# Designing a nanobody against a Helicobacter sensor-domain protein

The binder covers a surface of helices, strands and loops on a DeoR C-terminal sensor domain-containing protein from Helicobacter, where hydrophobic side chains lie among polar and charged ones. All complexes here are computer models, and every binding outcome is a prediction drawn from them.

Target sequence, possibly a single domain: MIILNHSLLETLEIKLINTKEELENTLPSDFLVIGSLELAKFAKLQGIDYAFLGDGVTKALMASSLGAKYLLCKKLVFAKQMQKIAENYLLDMKIISIIHDEKEIEEIATDGIDGVIFWNN

Starting nanobody (VHH): DVQLVESGGGLVQPGGSLRLSCAASGDTFSKYTMGWYRQAPGKQRELVATIYPGGYAFYADSVKGRFTISRDNAKNTVYLQMNSLRPEDTAVYYCNARSSKFPFNGLQYWGQGTLVTVSS

The predicted pose of the binder on its target:
Amino acid sequence: MIILNHSLLETLEIKLINTKEELENTLPSDFLVIGSLELAKFAKLQGIDYAFLGDGVTKALMASSLGAKYLLCKKLVFAKQMQKIAENYLLDMKIISIIHDEKEIEEIATDGIDGVIFWNN
Amino acid sequence: DVQLVESGGGLVQPGGSLRLSCAASGDTFSKYTMGWYRQAPGKQRELVATIYPGGYAFYADSVKGRFTISRDNAKNTVYLQMNSLRPEDTAVYYCNARSSKFPFNGLQYWGQGTLVTVSS
Repeated sequence: MIILNHSLLETLEIKLINTKEELENTLPSDFLVIGSLELAKFAKLQGIDYAFLGDGVTKALMASSLGAKYLLCKKLVFAKQMQKIAENYLLDMKIISIIHDEKEIEEIATDGIDGVIFWNN
Repeated sequence: DVQLVESGGGLVQPGGSLRLSCAASGDTFSKYTMGWYRQAPGKQRELVATIYPGGYAFYADSVKGRFTISRDNAKNTVYLQMNSLRPEDTAVYYCNARSSKFPFNGLQYWGQGTLVTVSS
């Protein structure tokens, strides 16, 4: 199981961006989160690795085709749905649940989700 | 592993120009995000310019319009063209190669540095 942004493991500088202007204010060391497919397309063309933030199956599948490394899911029901799809199609994109408390990890792991990220977005 | 060797540093007058080169060897150059950093005496190392594999480039505000980063993937080389040099540009300039942060924090490789001195 992938566990991201926990103080005992490794902390991340998470930057949620939706525009090219916002991208210009980031550092190469930042953990980039992209919320728009237009910026995701630009990132693919430039070889910029990113996580996609989404809550719809169609957008998530398009982000996978645009080279997103992770899908960040706000809701567990969406993460479970996308995990089944990712396994059926052997997607390279990993499904990551957004969590706020370590106590959430056990349920998410039991549901077979690829990972979690500690993030108050 | 990636090995990085910088060249092109030297002494230059204010308003002058220099071109730094960074030759990369070892692993596949074209997949790395490349960058130039600098460190003046008593200062922390700071980002000067970065260039993604596809050619999209960023610059520190202090060098925008004066410096240009470029890459030649066929030659495994990154360049920094420095124009309108100022005394505050005096530093050791380091080449950096950065791998993907996914699924883990990316690996970084550093060159040995090349000294740029801007003085009248």

Numbering runs sequentially along each chain rather than following an antibody scheme. All substitutions are in the binder, mostly in its CDR2 and CDR3 loops. Each variant is built from and compared with the parent, the best design so far.

## Variant 1

Are p.Pro53Leu and p.Phe102Lys bad news for binding?

Result: Yes, predicted binding falls sharply. In CDR3, binder Phe102 packs against target Phe31, Asp49, Tyr50, Lys69 and Tyr70, whereas lysine finds no stable partner. In CDR2, Leu53 adds a backbone hydrogen bond to target Gln46, but the binder shifts and loses others. A positive charge probably suits the aromatic patch poorly.

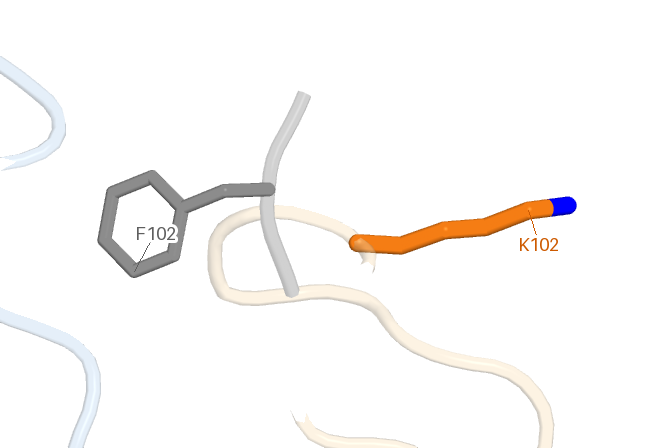
The p.Phe102Lys site, with the parent overlaid on the new pose and no target residue near enough to draw (in close-ups, old side chains are gray, new ones orange and target residues blue). Throughout, dashed lines are the polar contacts of just the one model drawn; the discussion ignores those that don't recur across predictions.

## Variant 2

Does binding get worse or better with p.Thr50Arg, p.Gly55Ala and p.Phe102Tyr?

Result: Much worse, most likely. No reliable binding position emerges. The parent's Thr50, in CDR2, rests on target Pro28, where a long, charged arginine may fit badly. Its Gly55 only grazes target Gln46.

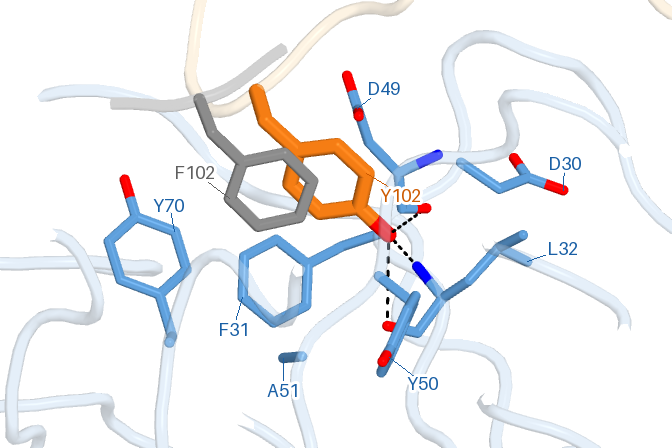
The p.Phe102Tyr site with target Phe31, Asp49, Tyr50 and Tyr70.

## Variant 3

Do p.Tyr52Phe, p.Ser100His and p.Phe102Tyr help, hurt or leave binding unchanged?

Result: They hurt badly, by prediction. Binder Phe52 extends from target Ile48 to Leu23, Phe42 and Gln46, while His100 and Tyr102 form new hydrogen bonds. However, the binder shifts, and its Leu47 and Thr50 leave target Pro28. New contacts may not repay a disturbed fit.

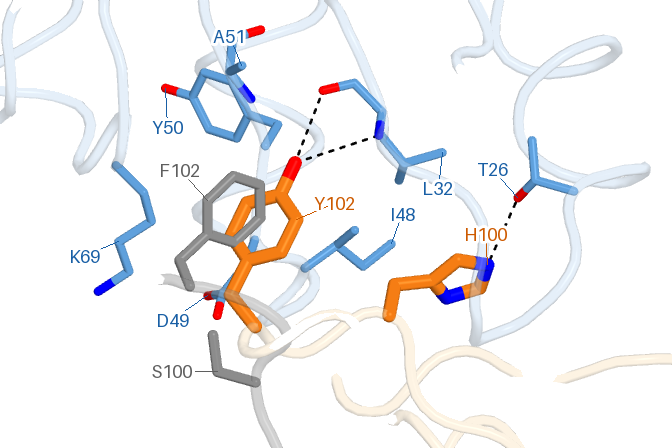
The p.Phe102Tyr and p.Ser100His sites with target Thr26, Leu32, Asp49 and Tyr50.

## Variant 4

How would you characterise the effect of p.Tyr52Ala and p.Tyr56Phe?

Result: Unfavourable, as modelled binding suffers. Binder Phe56 keeps the tyrosine's packing on target Leu23, Phe42 and Gln46 and adds more, but lacks the hydroxyl to bond with target Glu24. Binder Ala52 still touches target Ile48, with a much smaller side chain. Either loss could matter.

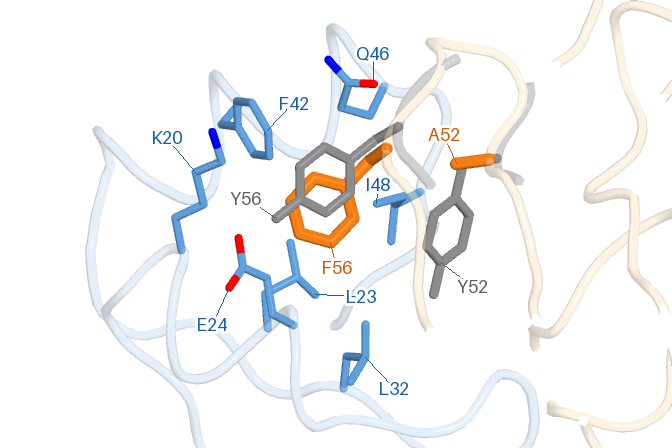
The p.Tyr56Phe and p.Tyr52Ala sites with target Leu23, Glu24, Phe42 and Ile48.

## Variant 5

What is the binding outcome of p.Thr50Ile and p.Tyr56Ser?

Result: A large predicted reduction. The binder has no dependable placement. Serine is probably too small to replace its Tyr56 ring against the target's helices, though isoleucine could also disturb the contact with target Pro28.

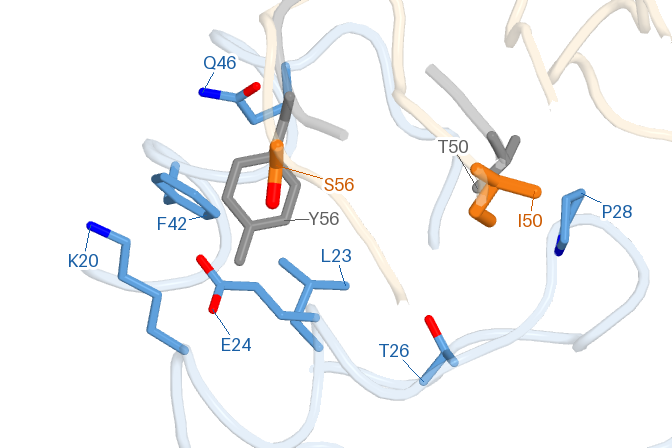
The p.Tyr56Ser and p.Thr50Ile sites with target Leu23, Pro28, Phe42 and Gln46.

## Variant 6

Does the variant with p.Tyr56Leu, p.Phe102Glu and p.Asn105Ser lose or gain affinity?

Result: It loses predicted affinity. Binder Leu56 no longer reaches target Leu23 or Phe42, Glu102 leaves the aromatic patch, and Ser105 drops the hydrogen bond to target Glu10. The binder shifts, plausibly because two rings are gone.

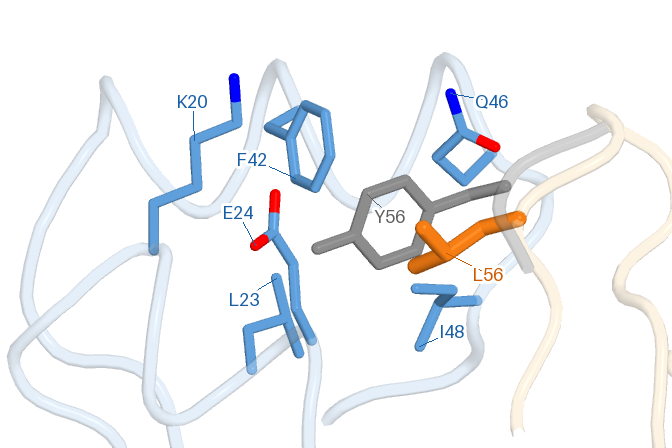
The p.Tyr56Leu site with target Leu23, Glu24, Phe42 and Gln46.

## Variant 7

Are p.Phe58Asp and p.Lys101Asn bad news for binding?

Result: No, they are good news in the prediction, and this variant becomes the parent. In CDR2, Asp58 gives up target Leu23 but still touches Glu24. In CDR3, Asn101 loses the lysine's hold on target Ser29.

Binder Pro103 now packs on target Phe31 and Tyr70, so CDR3 may sit better. Yet hydrogen bonds to target Glu24 and Glu10 disappear, and the contacts do not fully explain the gain.

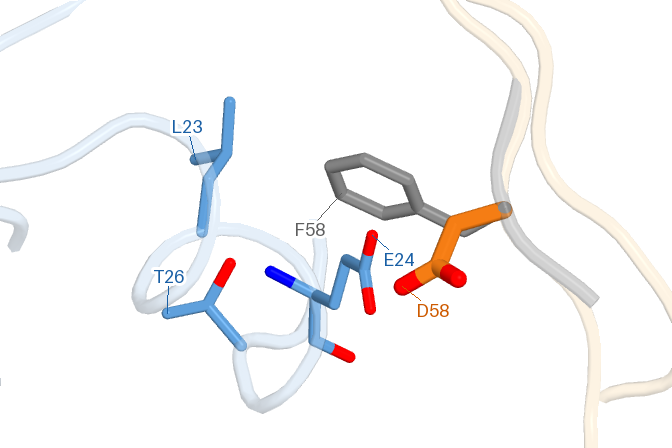
The p.Phe58Asp site with target Leu23, Glu24 and Thr26.

## Variant 8

Does binding get worse or better with p.Tyr52Ile and p.Phe102Tyr?

Result: Much worse, most likely. The model cannot place the binder convincingly. This parent's Tyr52 spans target Pro28 and Ile48, which shorter isoleucine may fail to do. A hydroxyl on the binder's ring at 102 may also be unwelcome.

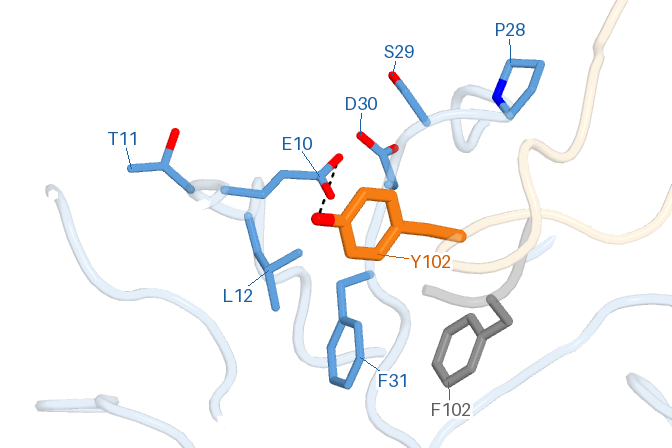
The p.Phe102Tyr site with target Glu10, Leu12, Pro28 and Phe31.

## Variant 9

Do p.Pro53Thr and p.Tyr56Arg help, hurt or leave binding unchanged?

Result: They are predicted to hurt badly. No trustworthy arrangement emerges. The parent's Pro53 rests on target Gly47, and its Tyr56 on Leu23 and Phe42. Charged arginine seems a poor match for that hydrophobic pair.

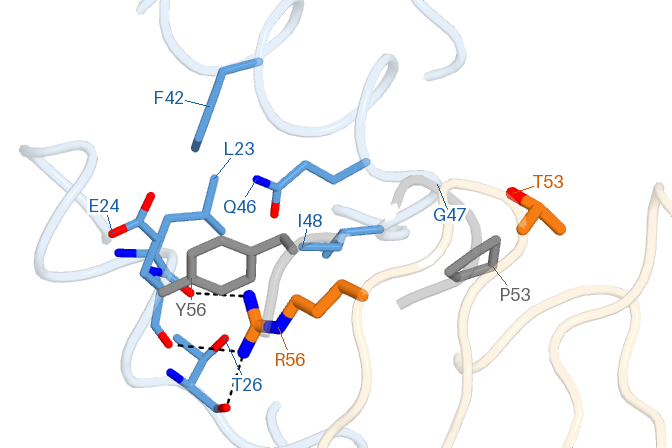
The p.Tyr56Arg and p.Pro53Thr sites with target Leu23, Phe42, Gln46 and Gly47.

## Variant 10

How would you characterise the effect of p.Thr50Arg and p.Tyr52Asn?

Result: Strongly unfavourable for predicted binding. The binder's position becomes uncertain. Both original residues pack on target Pro28, whose nonpolar ring probably gains little from these very polar replacements.

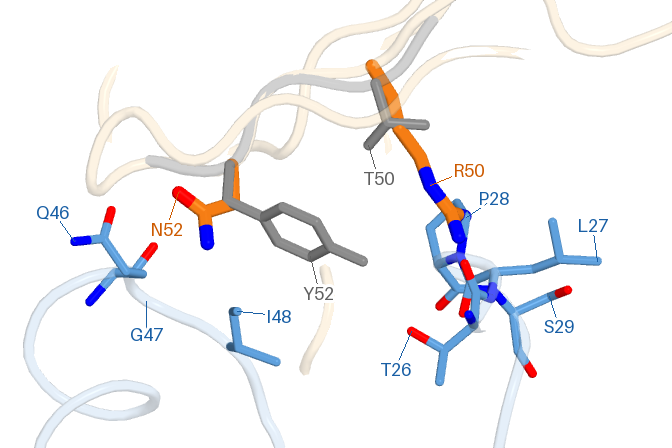
The p.Tyr52Asn and p.Thr50Arg sites, overlaid on the parent's pose, with target Pro28 and Ile48.

## Variant 11

What is the binding outcome of p.Pro53Thr, p.Ser99Thr and p.Phe102Trp?

Result: A predicted reduction. Binder Trp102 keeps all the phenylalanine's partners, and position 99 stays out of steady contact. Binder Thr53 only brushes the target, and Gly55 loses a backbone hydrogen bond to target Gln46. Tryptophan's bulk may be a cost, but the contacts leave this open.

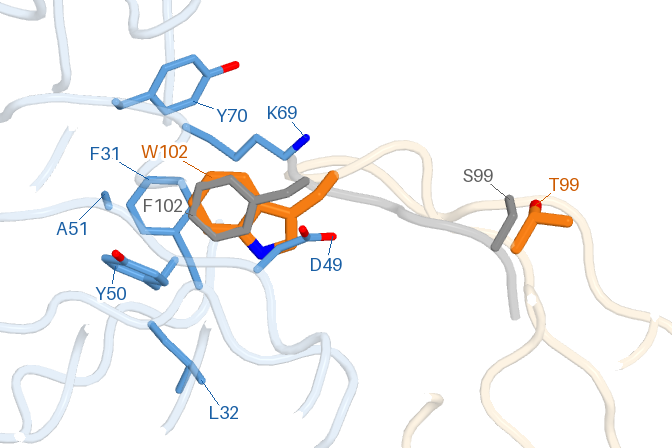
The p.Phe102Trp and p.Ser99Thr sites with target Phe31, Tyr50, Lys69 and Tyr70.

## Variant 12

Does the variant with p.Tyr56Val and p.Pro103Phe lose or gain affinity?

Result: It loses a great deal of predicted affinity. No credible docking remains. Valine lacks the reach of binder Tyr56, and replacing rigid Pro103 may reshape CDR3 where it meets target Phe31 and Tyr70.

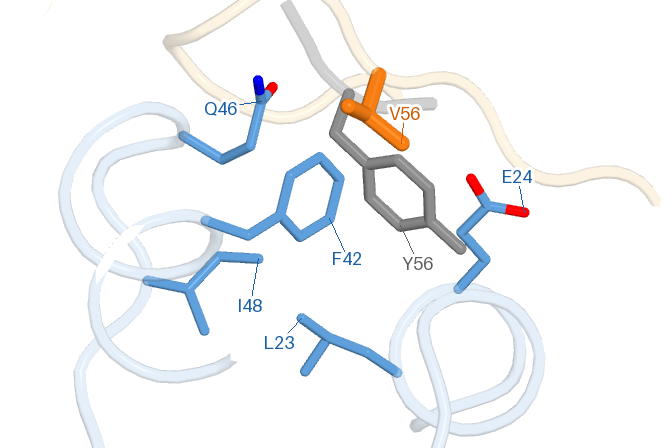
The p.Tyr56Val site with target Leu23, Phe42 and Gln46.

## Variant 13

Are p.Asp58Gly, p.Asn101Phe and p.Phe104Trp bad news for binding?

Result: No, neither good nor bad by prediction, so the parent stays. Binder Trp104 keeps target Leu12 and trades Glu10 for Leu4 and Phe31, while Phe101 bonds through its backbone to target Asp49. Binder Gly58 loses contact, and Phe102 leaves target Phe31, Asp49 and Tyr50. Gains and losses may cancel.

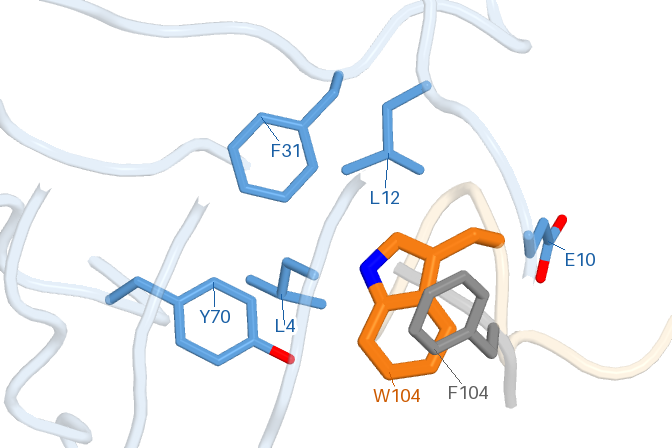
The p.Phe104Trp site with target Leu4, Glu10, Leu12 and Phe31.

## Variant 14

Does binding get worse or better with p.Tyr56Ile, p.Phe102Ile and p.Phe104Gly?

Result: Much worse, most likely. The binder finds no clear seat. Three interface rings vanish together, including the one on target Glu10 and Leu12. Isoleucine is hydrophobic but may not replace a broad, flat face.

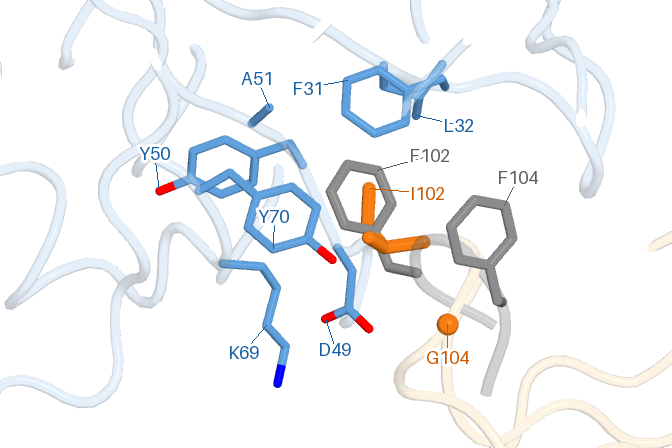
The p.Phe102Ile and p.Phe104Gly sites with target Phe31, Tyr50 and Tyr70.

## Variant 15

Do p.Gly54Tyr and p.Ser100Thr help, hurt or leave binding unchanged?

Result: They hurt badly in the model. Placement is unreliable. The parent's Gly54 bonds backbone to backbone with target Gln46, a close approach that tyrosine could obstruct. Threonine's extra methyl might also disturb the hydrogen bond from binder Ser100 to target Asp49.

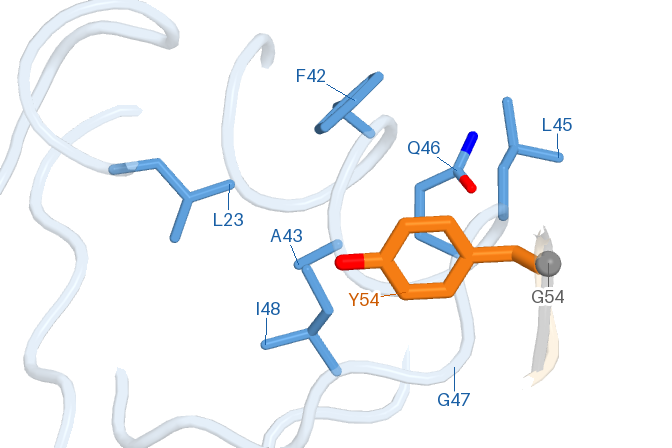
The p.Gly54Tyr site, overlaid on the parent's pose, with target Leu45, Gln46 and Gly47.

## Variant 16

How would you characterise the effect of p.Tyr52Ser and p.Tyr56Ala?

Result: Strongly unfavourable for computed binding. No well-supported complex results. Shrinking both CDR2 tyrosines probably strips packing from target Pro28, Ile48, Leu23 and Phe42.

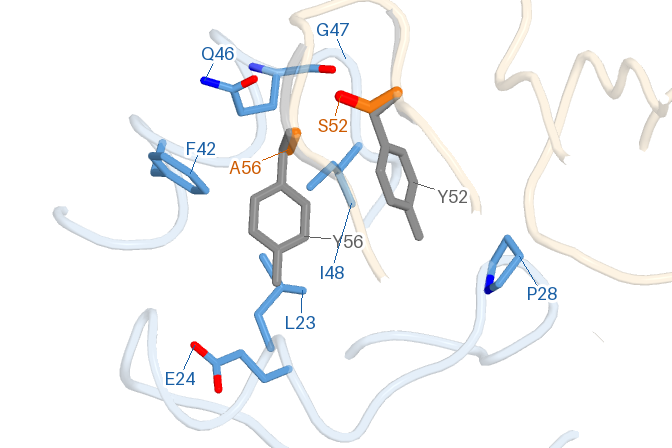
The p.Tyr56Ala and p.Tyr52Ser sites, overlaid on the parent's pose, with target Leu23, Pro28, Phe42 and Ile48.

## Variant 17

What is the binding outcome of p.Pro53Thr, p.Asp58Tyr and p.Gln108Glu?

Result: A predicted improvement, and all three carry forward. Binder Tyr58 packs on target Leu27 and Pro28, where aspartate instead touches the like-charged Glu24. Binder Thr53 bonds backbone to backbone with target Gln46, and Asn101 now bonds to the backbone of target Asp49. Position 108, in CDR3, has no steady contact before or after.

These gains plausibly outweigh contacts lost by binder Thr50, Gly55 and Pro103. No single substitution can claim the credit, and p.Pro53Thr also appears in two losing variants.

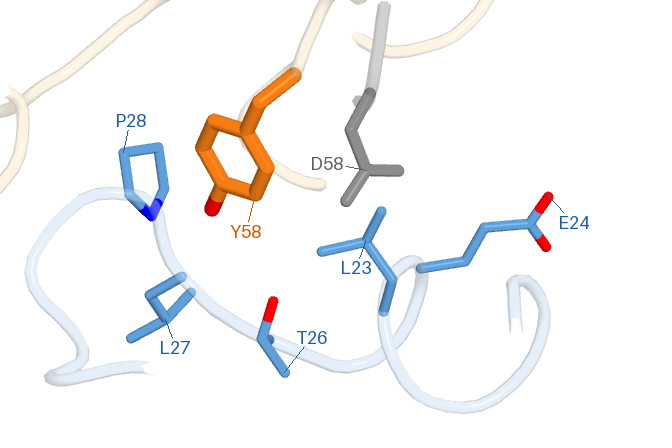
The p.Asp58Tyr site with target Glu24, Leu27 and Pro28.

## What this target wants

Variant 17 is the best design, with a confidently modelled interface and far better predicted binding than the start. Overall it carries p.Pro53Thr, p.Phe58Tyr, p.Lys101Asn and p.Gln108Glu.

Final sequence: DVQLVESGGGLVQPGGSLRLSCAASGDTFSKYTMGWYRQAPGKQRELVATIYTGGYAYYADSVKGRFTISRDNAKNTVYLQMNSLRPEDTAVYYCNARSSNFPFNGLEYWGQGTLVTVSS

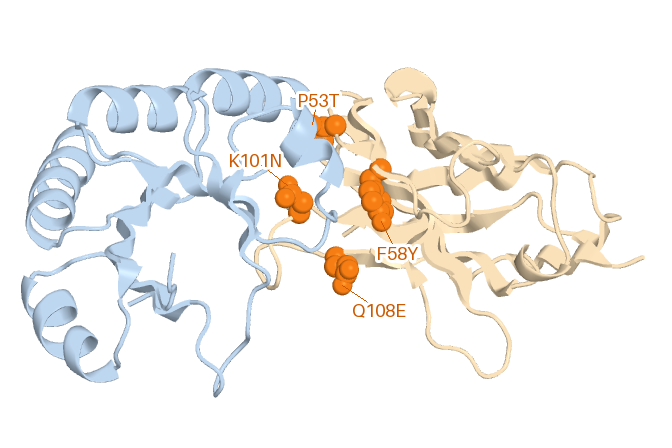
The final complex, with the target pale blue, the binder pale orange and side chains that differ from the start as orange spheres.

The predictions favour aromatic rings on the target's hydrophobic patches. In CDR2, Tyr56 covers target Leu23, Phe42, Gln46 and Ile48, and Tyr52 also meets Ile48. Binder Tyr58 covers target Leu27 and Pro28, joined at Pro28 by framework Leu47, although position 58 tolerates other residues. In CDR3, Phe102 lies against target Phe31, Tyr50 and Tyr70, and Phe104 against Glu10 and Leu12.

Small residues supply the hydrogen bonds: binder Thr53 and Gly54 to the backbone of target Gln46, and binder Ser100 and Asn101 to target Asp49.

Every variant that replaces binder Thr50, Tyr52, Tyr56 or Phe102 fares worse, even with another ring at the aromatic positions. Because substitutions always come in groups, each position's importance is an inference. The predictions favour keeping these four, and avoiding small or charged replacements for the three rings and added bulk at binder positions 54 and 100.